# Side-chain swaps in a minibinder against a C1q domain-containing protein

The target was a C1q domain-containing protein from Eupercaria.

Target sequence: MFTAVADKGGNLGPFEADTTVVYNKVITNIGNAYDGTSGIFKAPVAGYYYFTFFYHAGANSKSALKLMKSDSCIVEAFEKNPGSADNAGNAAFLQLNENDQVYVRLSPENRIWASGYTTTFSGFLVSGM

Starting binder sequence: SSLPERILKKALKEAKEFLRESKSEEQKREFIRNLEDFLRGFYGEEYQHNISDVIRELKKILN

Predicted starting complex, target first:
Amino acid sequence: MFTAVADKGGNLGPFEADTTVVYNKVITNIGNAYDGTSGIFKAPVAGYYYFTFFYHAGANSKSALKLMKSDSCIVEAFEKNPGSADNAGNAAFLQLNENDQVYVRLSPENRIWASGYTTTFSGFLVSGM
Amino acid sequence: SSLPERILKKALKEAKEFLRESKSEEQKREFIRNLEDFLRGFYGEEYQHNISDVIRELKKILN
């Protein structure tokens, strides 16, 4: 089980290429499966997992995040806020094999708020295989 | 509705789909227990009623 926060002192992005979101502030990391320097969760056992990510989407900006398993997009969160910021996020149940990698991807030319405790990534094993 | 409320409704829908697959009753009970423990620890006090509703609905799938 892990929960981590992206705390970059402001906006993260925009970047010219797809970029892995590094949730650098690790709150909980039981089993040490999340790497706060790479932003990658690596499944320690085969099983059924639940992942959440929440973030603050700024006004008049694109704020698309994708939950990724290896190179496959599992779910996406996308906000387009005319005139005001809003909270965004998504969640998914995901069946993983041992060593499968899960991470959050920021789309090119998008940006998110990464300050304080509002930009989170969490995951846990619901059931082993 | 708030984002946590929408996420919890989505979690209910997805968990129902998962639990309707070929799983033993013991596997279903373990899944629901582990999910409940996580959700109640993760979300604040203001969402505990929503979590109780999710868990009640999932338990209807048990025999």
């Amino acid at each position: 089980m892990f929960t981590a926060v992206a705390d970059k002192g402001g906006n993260l992005g925009p970047f010219e290429a797809d970029t892995t979101v590094v949730y650098n502030k690790v709150i909980t990391n039981i089993g040490n499966a999340y790497d706060g320097t790479s932003g990658i969760f690596k499944a320690p056992v085969a099983g059924y997992y639940y992942f959440t990510f929440f973030y603050h989407a700024g006004a008049n900006s694109k704020s698309a995040l994708k939950l990724m398993k290896s190179d496959s997009c599992i779910v996406e969160a996308f906000e387009k806020n005319p005139g005001s910021a809003d909270n965004a996020g998504n969640a998914a149940f995901l069946q993983l094999n041992e060593n499968d990698q899960v991470y959050v991807r920021l789309s090119p030319e998008n940006r998110i708020w990464a300050s304080g405790y509002t930009t989170t990534f969490s995951g846990f094993l619901v059931s082993g295989m | 509705s708030s984002l946590p409320e929408r996420i919890l409704k989505k979690a209910l829908k997805e968990a129902k789909e998962f639990l309707r697959e070929s799983k033993s009753e013991e596997q279903k009970r373990e899944f629901i227990r582990n999910l409940e423990d996580f959700l109640r620890g993760f979300y604040g006090e203001e969402y505990q009623h929503n979590i109780s509703d999710v868990i009640r609905e999932l338990k209807k799938i048990l025999n």

All structures and binding outcomes here were predicted by computation, and none rests on a measurement.

## The binder's helices and connecting loop

Round 1 tried Leu3Val in helix 1 of the binder. The starting design had no reliable placement on the target, so Leu3 had no assignable contacts. Predicted stability stayed about the same. The valine variant could not be placed either, and the starting design remained the current lead.

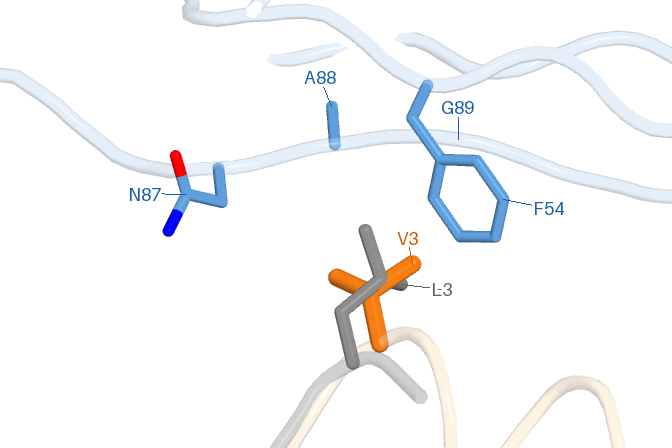
Leu3Val near target Phe54, Asn87, Ala88 and Gly89, with the old side chain in gray, the new one in orange and target residues in blue. In every panel, a dashed line is a polar contact in that particular model; the discussion ignores those that don't recur across predictions.

Round 2 made the swap Phe42Leu in helix 2, where the phenylalanine's partners were likewise unknown. It was predicted neither to stabilize nor to destabilize the complex. Leu42 rested against target Thr52, but this contact brought no evident advantage, and the swap was not kept.

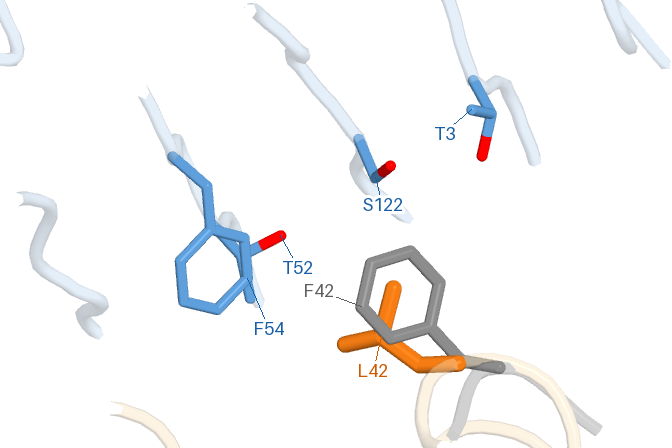
Phe42Leu with target Thr3, Thr52, Phe54 and Ser122.

In round 3, Glu30Gln removed a negative charge from helix 2, at a residue with no established contacts. The prediction was essentially unchanged. Gln30 made no lasting contact with the target, which may explain why the charge mattered little. Glu30 stayed.

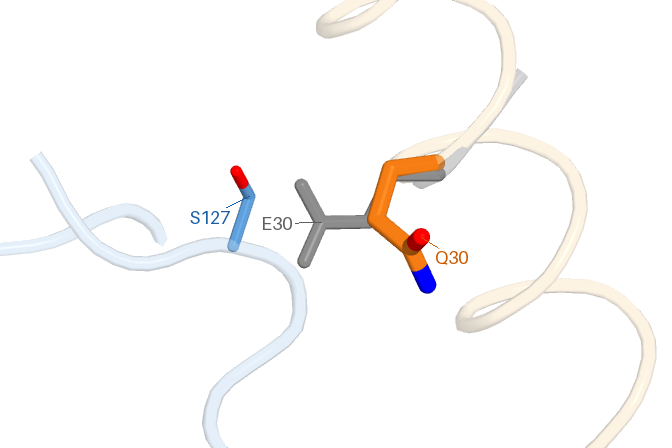
Glu30Gln beside target Ser127.

Round 4 tested Ala11Tyr, replacing a helix 1 methyl group, whose surroundings were uncertain, with an aromatic side chain. The swap was predicted to destabilize the complex and was dropped. Neither design had a trustworthy bound model, so contacts could not explain the result.

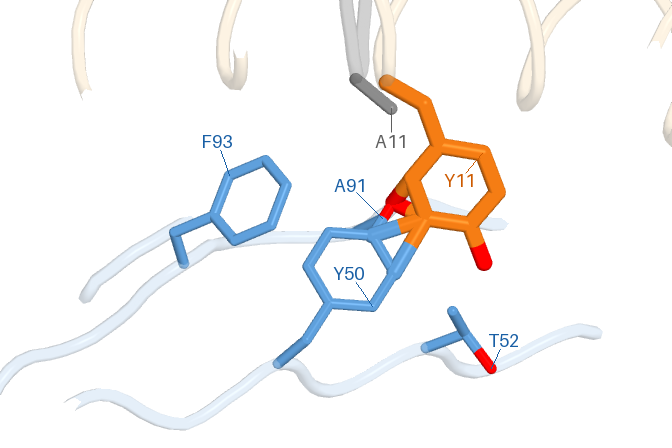
Ala11Tyr with target Tyr50, Thr52, Ala91 and Phe93.

Round 5 introduced Ser22Met in the loop between helices 1 and 2, where the serine had no assignable partner. A large stabilization of the complex was predicted. The binder now had a defined position, with Met22 lying against Tyr48 on a target strand. Methionine's long, flexible, nonpolar side chain probably covered an aromatic surface that serine could not. This variant became the current lead.

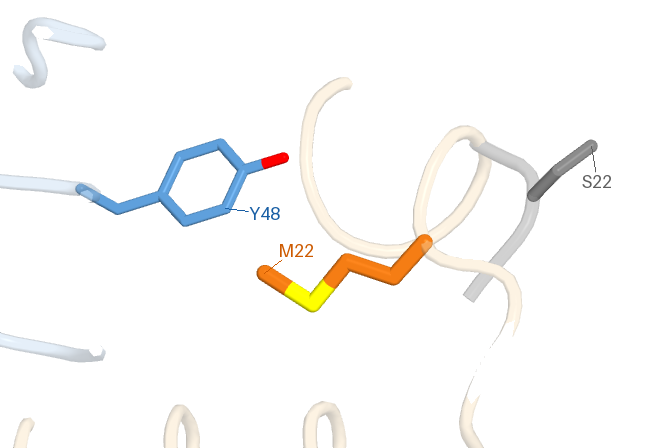
Ser22Met beside target Tyr48.

## Contacts along the target's strands

Round 6 applied Ile7Tyr to the Met22 design. Binder Ile7, in helix 1, had nestled against target Phe54 and Asn90. The swap was predicted to destabilize the complex severely, and no dependable binding position remained. The long, rigid tyrosine probably did not fit a space suited to a compact aliphatic group.

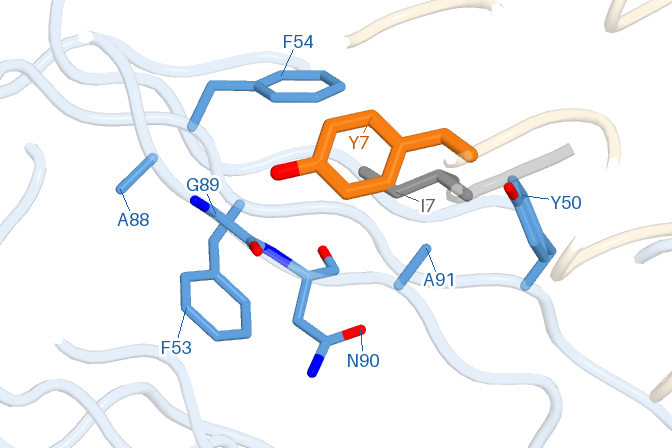
Ile7Tyr among target residues including Tyr50, Phe54 and Asn90.

Round 7 turned to Asn34His in helix 2. The asparagine had touched target Val126 and hydrogen-bonded to its backbone. Histidine was predicted to destabilize the complex. It preserved both interactions, so the contacts offered no explanation, although the ring may have made the bond with poorer geometry than the smaller amide.

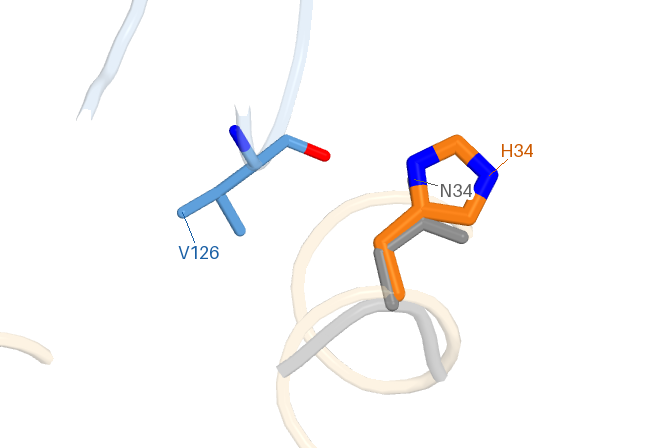
Asn34His beside target Val126.

In round 8, Glu14Ser shortened a helix 1 residue that had leaned on target Phe93 and hydrogen-bonded to its backbone. The complex was predicted to be about as stable as before, and Glu14 was retained. Ser14 only grazed Phe93. Hydrogen bonds also disappeared from binder Lys10 to the target Ala91 backbone, from binder Gln27 to the target Gly128 backbone, and from binder Glu30 to target Ser127. New packing may have compensated, as binder Leu3 reached target Asn87 and binder Phe18 reached target Leu94 and Gln95.

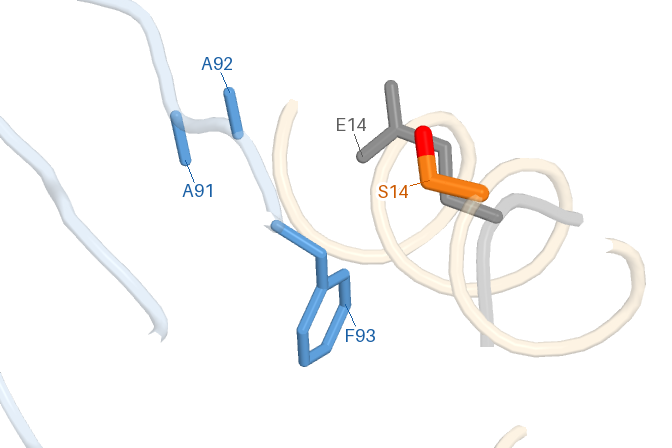
Glu14Ser with target Ala91, Ala92 and Phe93.

Round 9 tried Leu3Gln, where the leucine had covered target Phe54, Ala88 and Gly89. The prediction was a destabilized complex. Gln3 kept the Ala88 contact and hydrogen-bonded to the target Asn87 backbone, while binder Arg6 bonded to the target Gly89 backbone. However, position 3 no longer packed against Phe54 or Gly89. Because polar groups must give up water to pair with each other, the new bonds probably did not repay the lost packing.

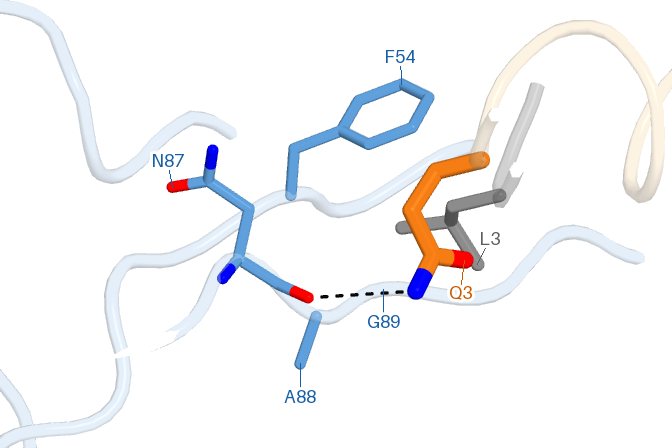
Leu3Gln with target Phe54, Asn87, Ala88 and Gly89.

## The surface around target Tyr50 and Phe54

Round 10 enlarged a helix 2 ring with Phe38Trp. The phenylalanine had sat against target Met1, Tyr50 and Phe124. This swap was predicted to stabilize the complex greatly. Trp38 held on to those neighbors and also reached target Thr52, suggesting that the broader indole covered this part of the sheet more completely. The current lead now carried Met22 and Trp38.

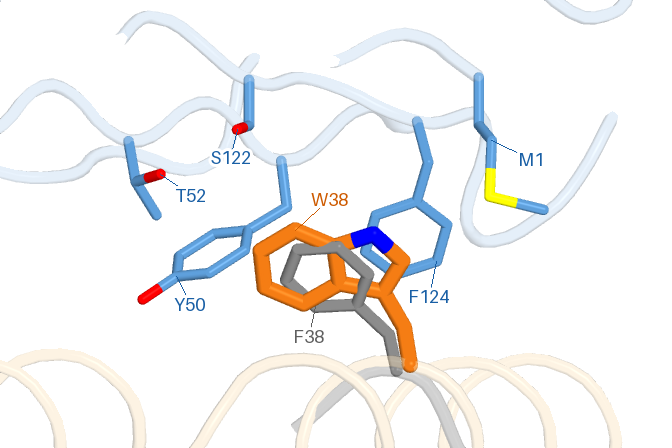
Phe38Trp with target Met1, Tyr50, Thr52, Ser122 and Phe124.

Round 11 enlarged a helix 1 residue with Ala15Tyr, where the alanine had touched target Phe93. A large destabilization was predicted, and the binder could no longer be placed with confidence. The helix probably passed so close to Phe93 that there was room for a methyl group but not for another ring.

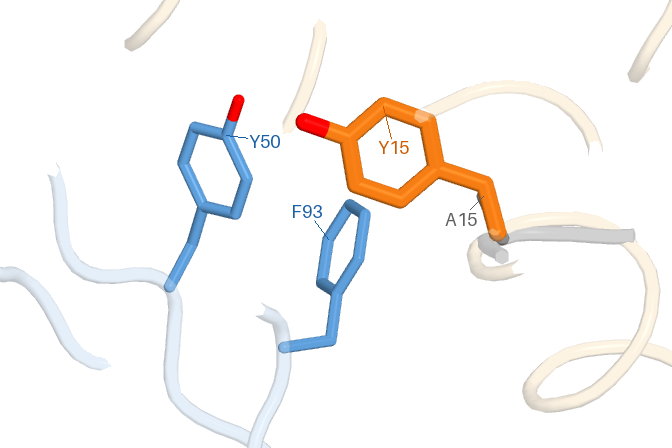
Ala15Tyr, overlaid on the earlier design's pose, with target Tyr50 and Phe93.

In round 12, Phe42Met replaced the helix 2 ring that had met target Phe54. The complex was predicted to be strongly destabilized. Met42 lay against target Thr52 instead, and binder Trp38 lost its own contact with that threonine. Leucine at position 42 had also gone to Thr52, with no predicted penalty, but it had been compared with a design that lacked a defined pose. The aromatic contact with Phe54 seemed to matter once the interface was established.

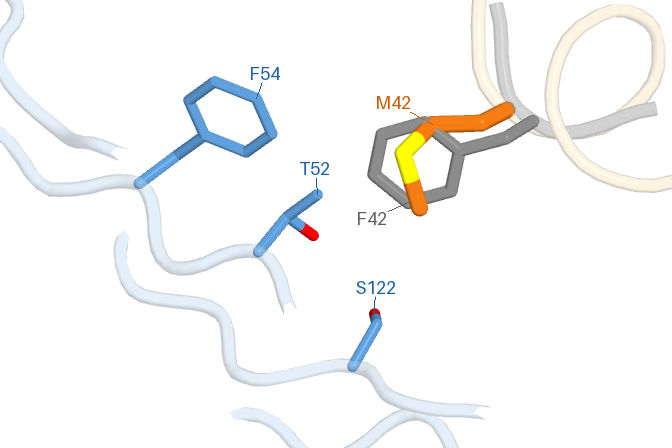
Phe42Met with target Thr52, Phe54 and Ser122.

Round 13 tested Ile7Trp, with the isoleucine still lodged against target Phe54 and Asn90. Tryptophan was predicted to destabilize the complex by a wide margin, and the bound arrangement became uncertain. Together with the tyrosine result, this suggested that the site could not accommodate a large aromatic group, even with a target ring next door.

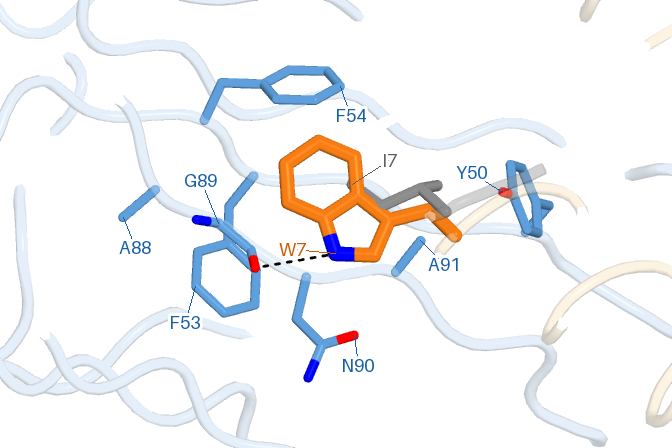
Ile7Trp among target residues including Phe54, Gly89 and Asn90.

Round 14 made the swap Ala11Phe. In the current lead, binder Ala11 lay against target Tyr50. The predicted effect was a sharp destabilization, and no reliable pose emerged. Tyrosine had also fared poorly here, so bulk at a close approach between helix and sheet was a likelier cause than tyrosine's hydroxyl.

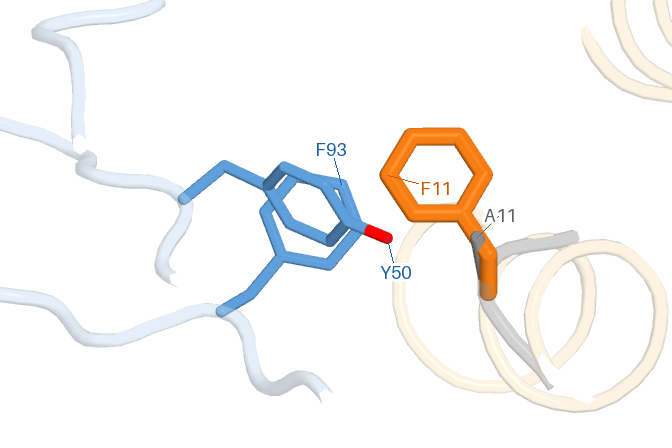
Ala11Phe with target Tyr50 and Phe93.

Round 15 introduced Leu39Lys in helix 2, at a leucine that had only brushed target Tyr50. The swap was predicted to destabilize the complex heavily, and the binder's position became unresolved. Such a faint contact could hardly explain the result. Leu39 may instead have supported the binder's own hydrophobic core, where burying a charge would be costly.

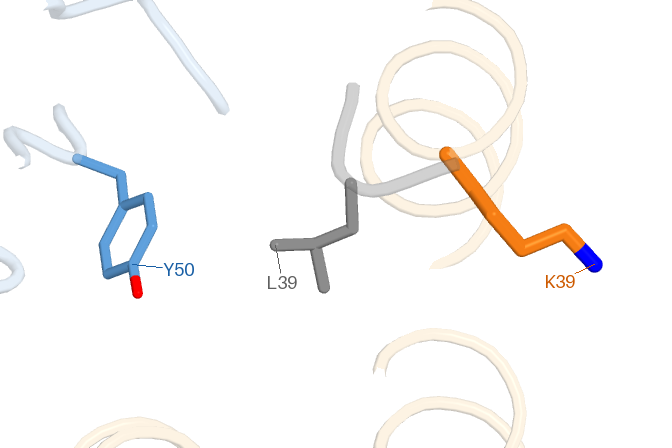
Leu39Lys, overlaid on the earlier design's pose, beside target Tyr50.

## Target Tyr48, Phe93 and the C-terminal strand

Round 16 tried Gln27Arg near the start of helix 2. The glutamine had made only glancing contact with target Tyr48, Ser127, Gly128 and Met129. Arginine was predicted to destabilize the complex. It hydrogen-bonded to the Gly128 backbone and lay along Met129, so its contacts did not account for the decline. Immobilizing a long, charged side chain may have cost more than those interactions returned.

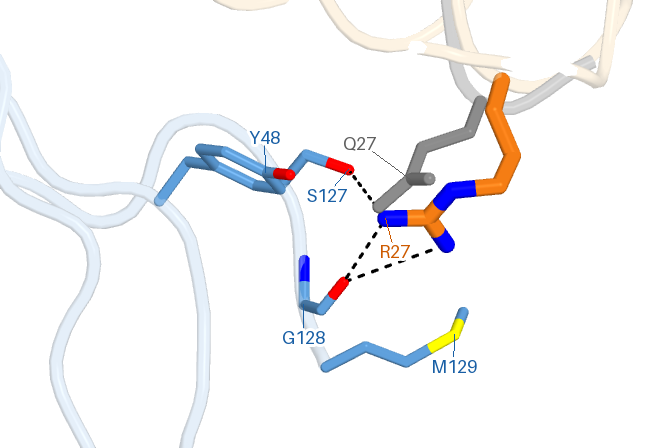
Gln27Arg with target Tyr48, Ser127, Gly128 and Met129.

In round 17, Phe18Ile replaced a helix 1 ring that had contacted target Tyr48 and Phe93. The swap was predicted to stabilize the complex. Ile18 touched the same residues, leaving the reason uncertain, though a compact branched side chain may have fitted against the target's rings more easily. Ile18 joined Met22 and Trp38 in the current lead.

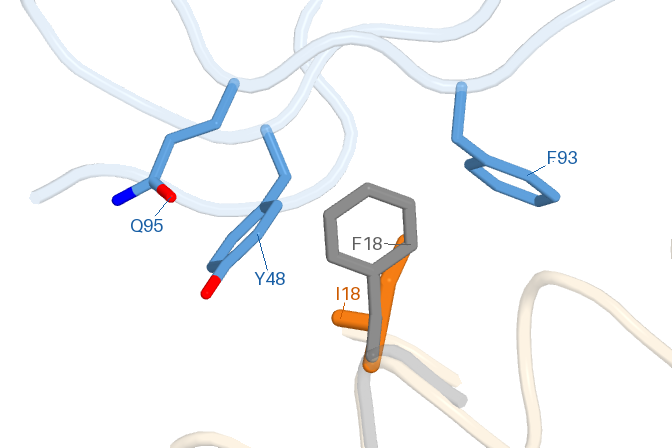
Phe18Ile with target Tyr48, Phe93 and Gln95.

Round 18 tested Glu14Thr, where the glutamate still rested on target Phe93 and bonded to its backbone. The complex was predicted to be far less stable. Thr14 kept both interactions, but contacts shifted along helix 1. Binder Ala11 traded target Tyr50 for Ala91, and binder Ile7 gained target Gly89 and Ala91. Binder Leu3 lost target Gly89, and binder Lys10 lost its bond to the target Ala91 backbone. That bond had also vanished with serine at no net cost, so a likelier cause was that beta-branched threonine disturbed the helix or its seating.

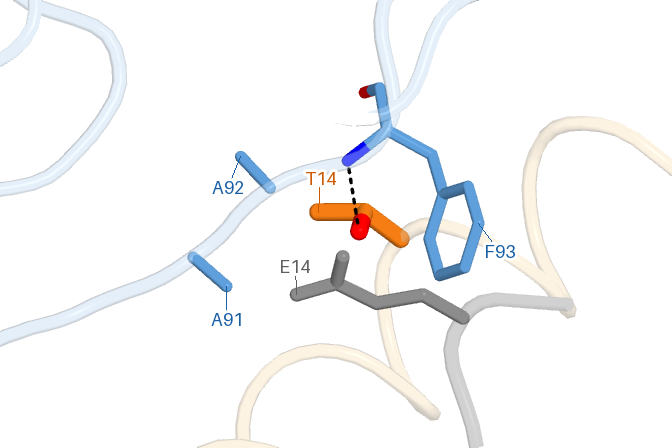
Glu14Thr with target Ala91, Ala92 and Phe93.

Round 19 made the swap Phe31Val in helix 2. The phenylalanine had spanned target Tyr48, Phe93, Val126 and Ser127. Valine was predicted to destabilize the complex greatly. It reached only Val126, and binder Glu14 lost its hydrogen bond to the target Phe93 backbone. The short side chain probably left a gap where the ring had bridged neighboring strands.

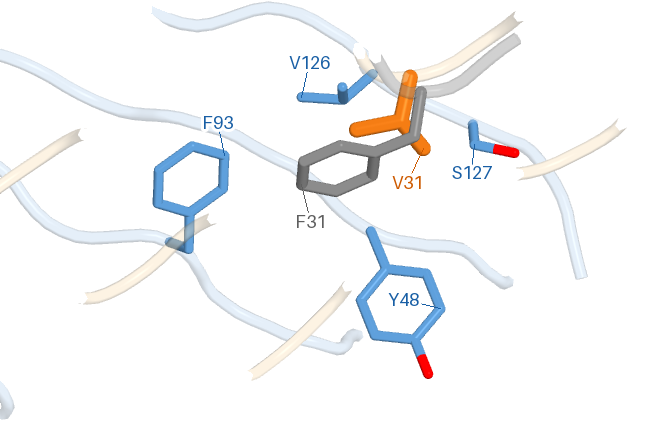
Phe31Val with target Tyr48, Phe93, Val126 and Ser127.

## The interface as a whole

The best design overall was the round 17 variant, carrying Phe18Ile, Ser22Met and Phe38Trp. Its interface was modelled with confidence, and its complex was predicted to be far more stable than that of the starting design.

Final binder sequence: SSLPERILKKALKEAKEILREMKSEEQKREFIRNLEDWLRGFYGEEYQHNISDVIRELKKILN

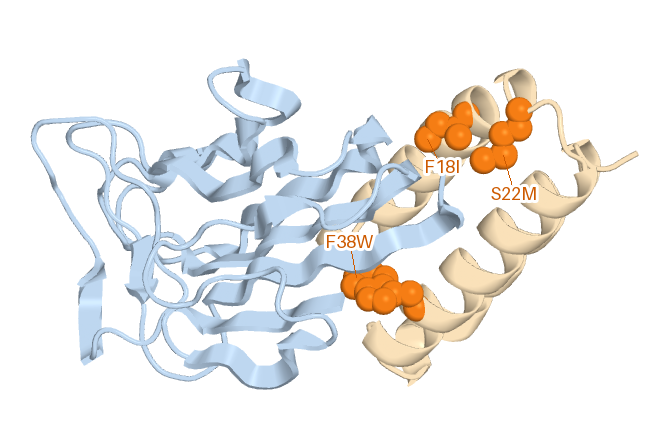
The whole final complex, with the target in pale blue, the binder in pale orange, and the side chains from Phe18Ile, Ser22Met and Phe38Trp as orange spheres.

The predictions favored nonpolar side chains sized to the target's aromatic-rich strands. On binder helix 2, that meant large rings: Phe31 bridging target Tyr48, Phe93 and Val126, Trp38 covering target Tyr50, Thr52 and Phe124, and Phe42 meeting target Phe54. On helix 1, it meant aliphatic groups, with Leu3 and Ile7 at target Phe54, Ile18 at target Tyr48 and Phe93, and small alanines at positions 11 and 15. In the loop, methionine at position 22 supplied the reach to cover target Tyr48.

Binder Lys10, Glu14, Gln27, Glu30 and Asn34 added hydrogen bonds, mostly to the target's backbone, although new bonds alone did not ensure better predicted binding. The predictions favored avoiding aromatic bulk at binder positions 7, 11 and 15, glutamine at 3, threonine at 14, arginine at 27, histidine at 34 and lysine at 39, and keeping the rings at 31 and 42.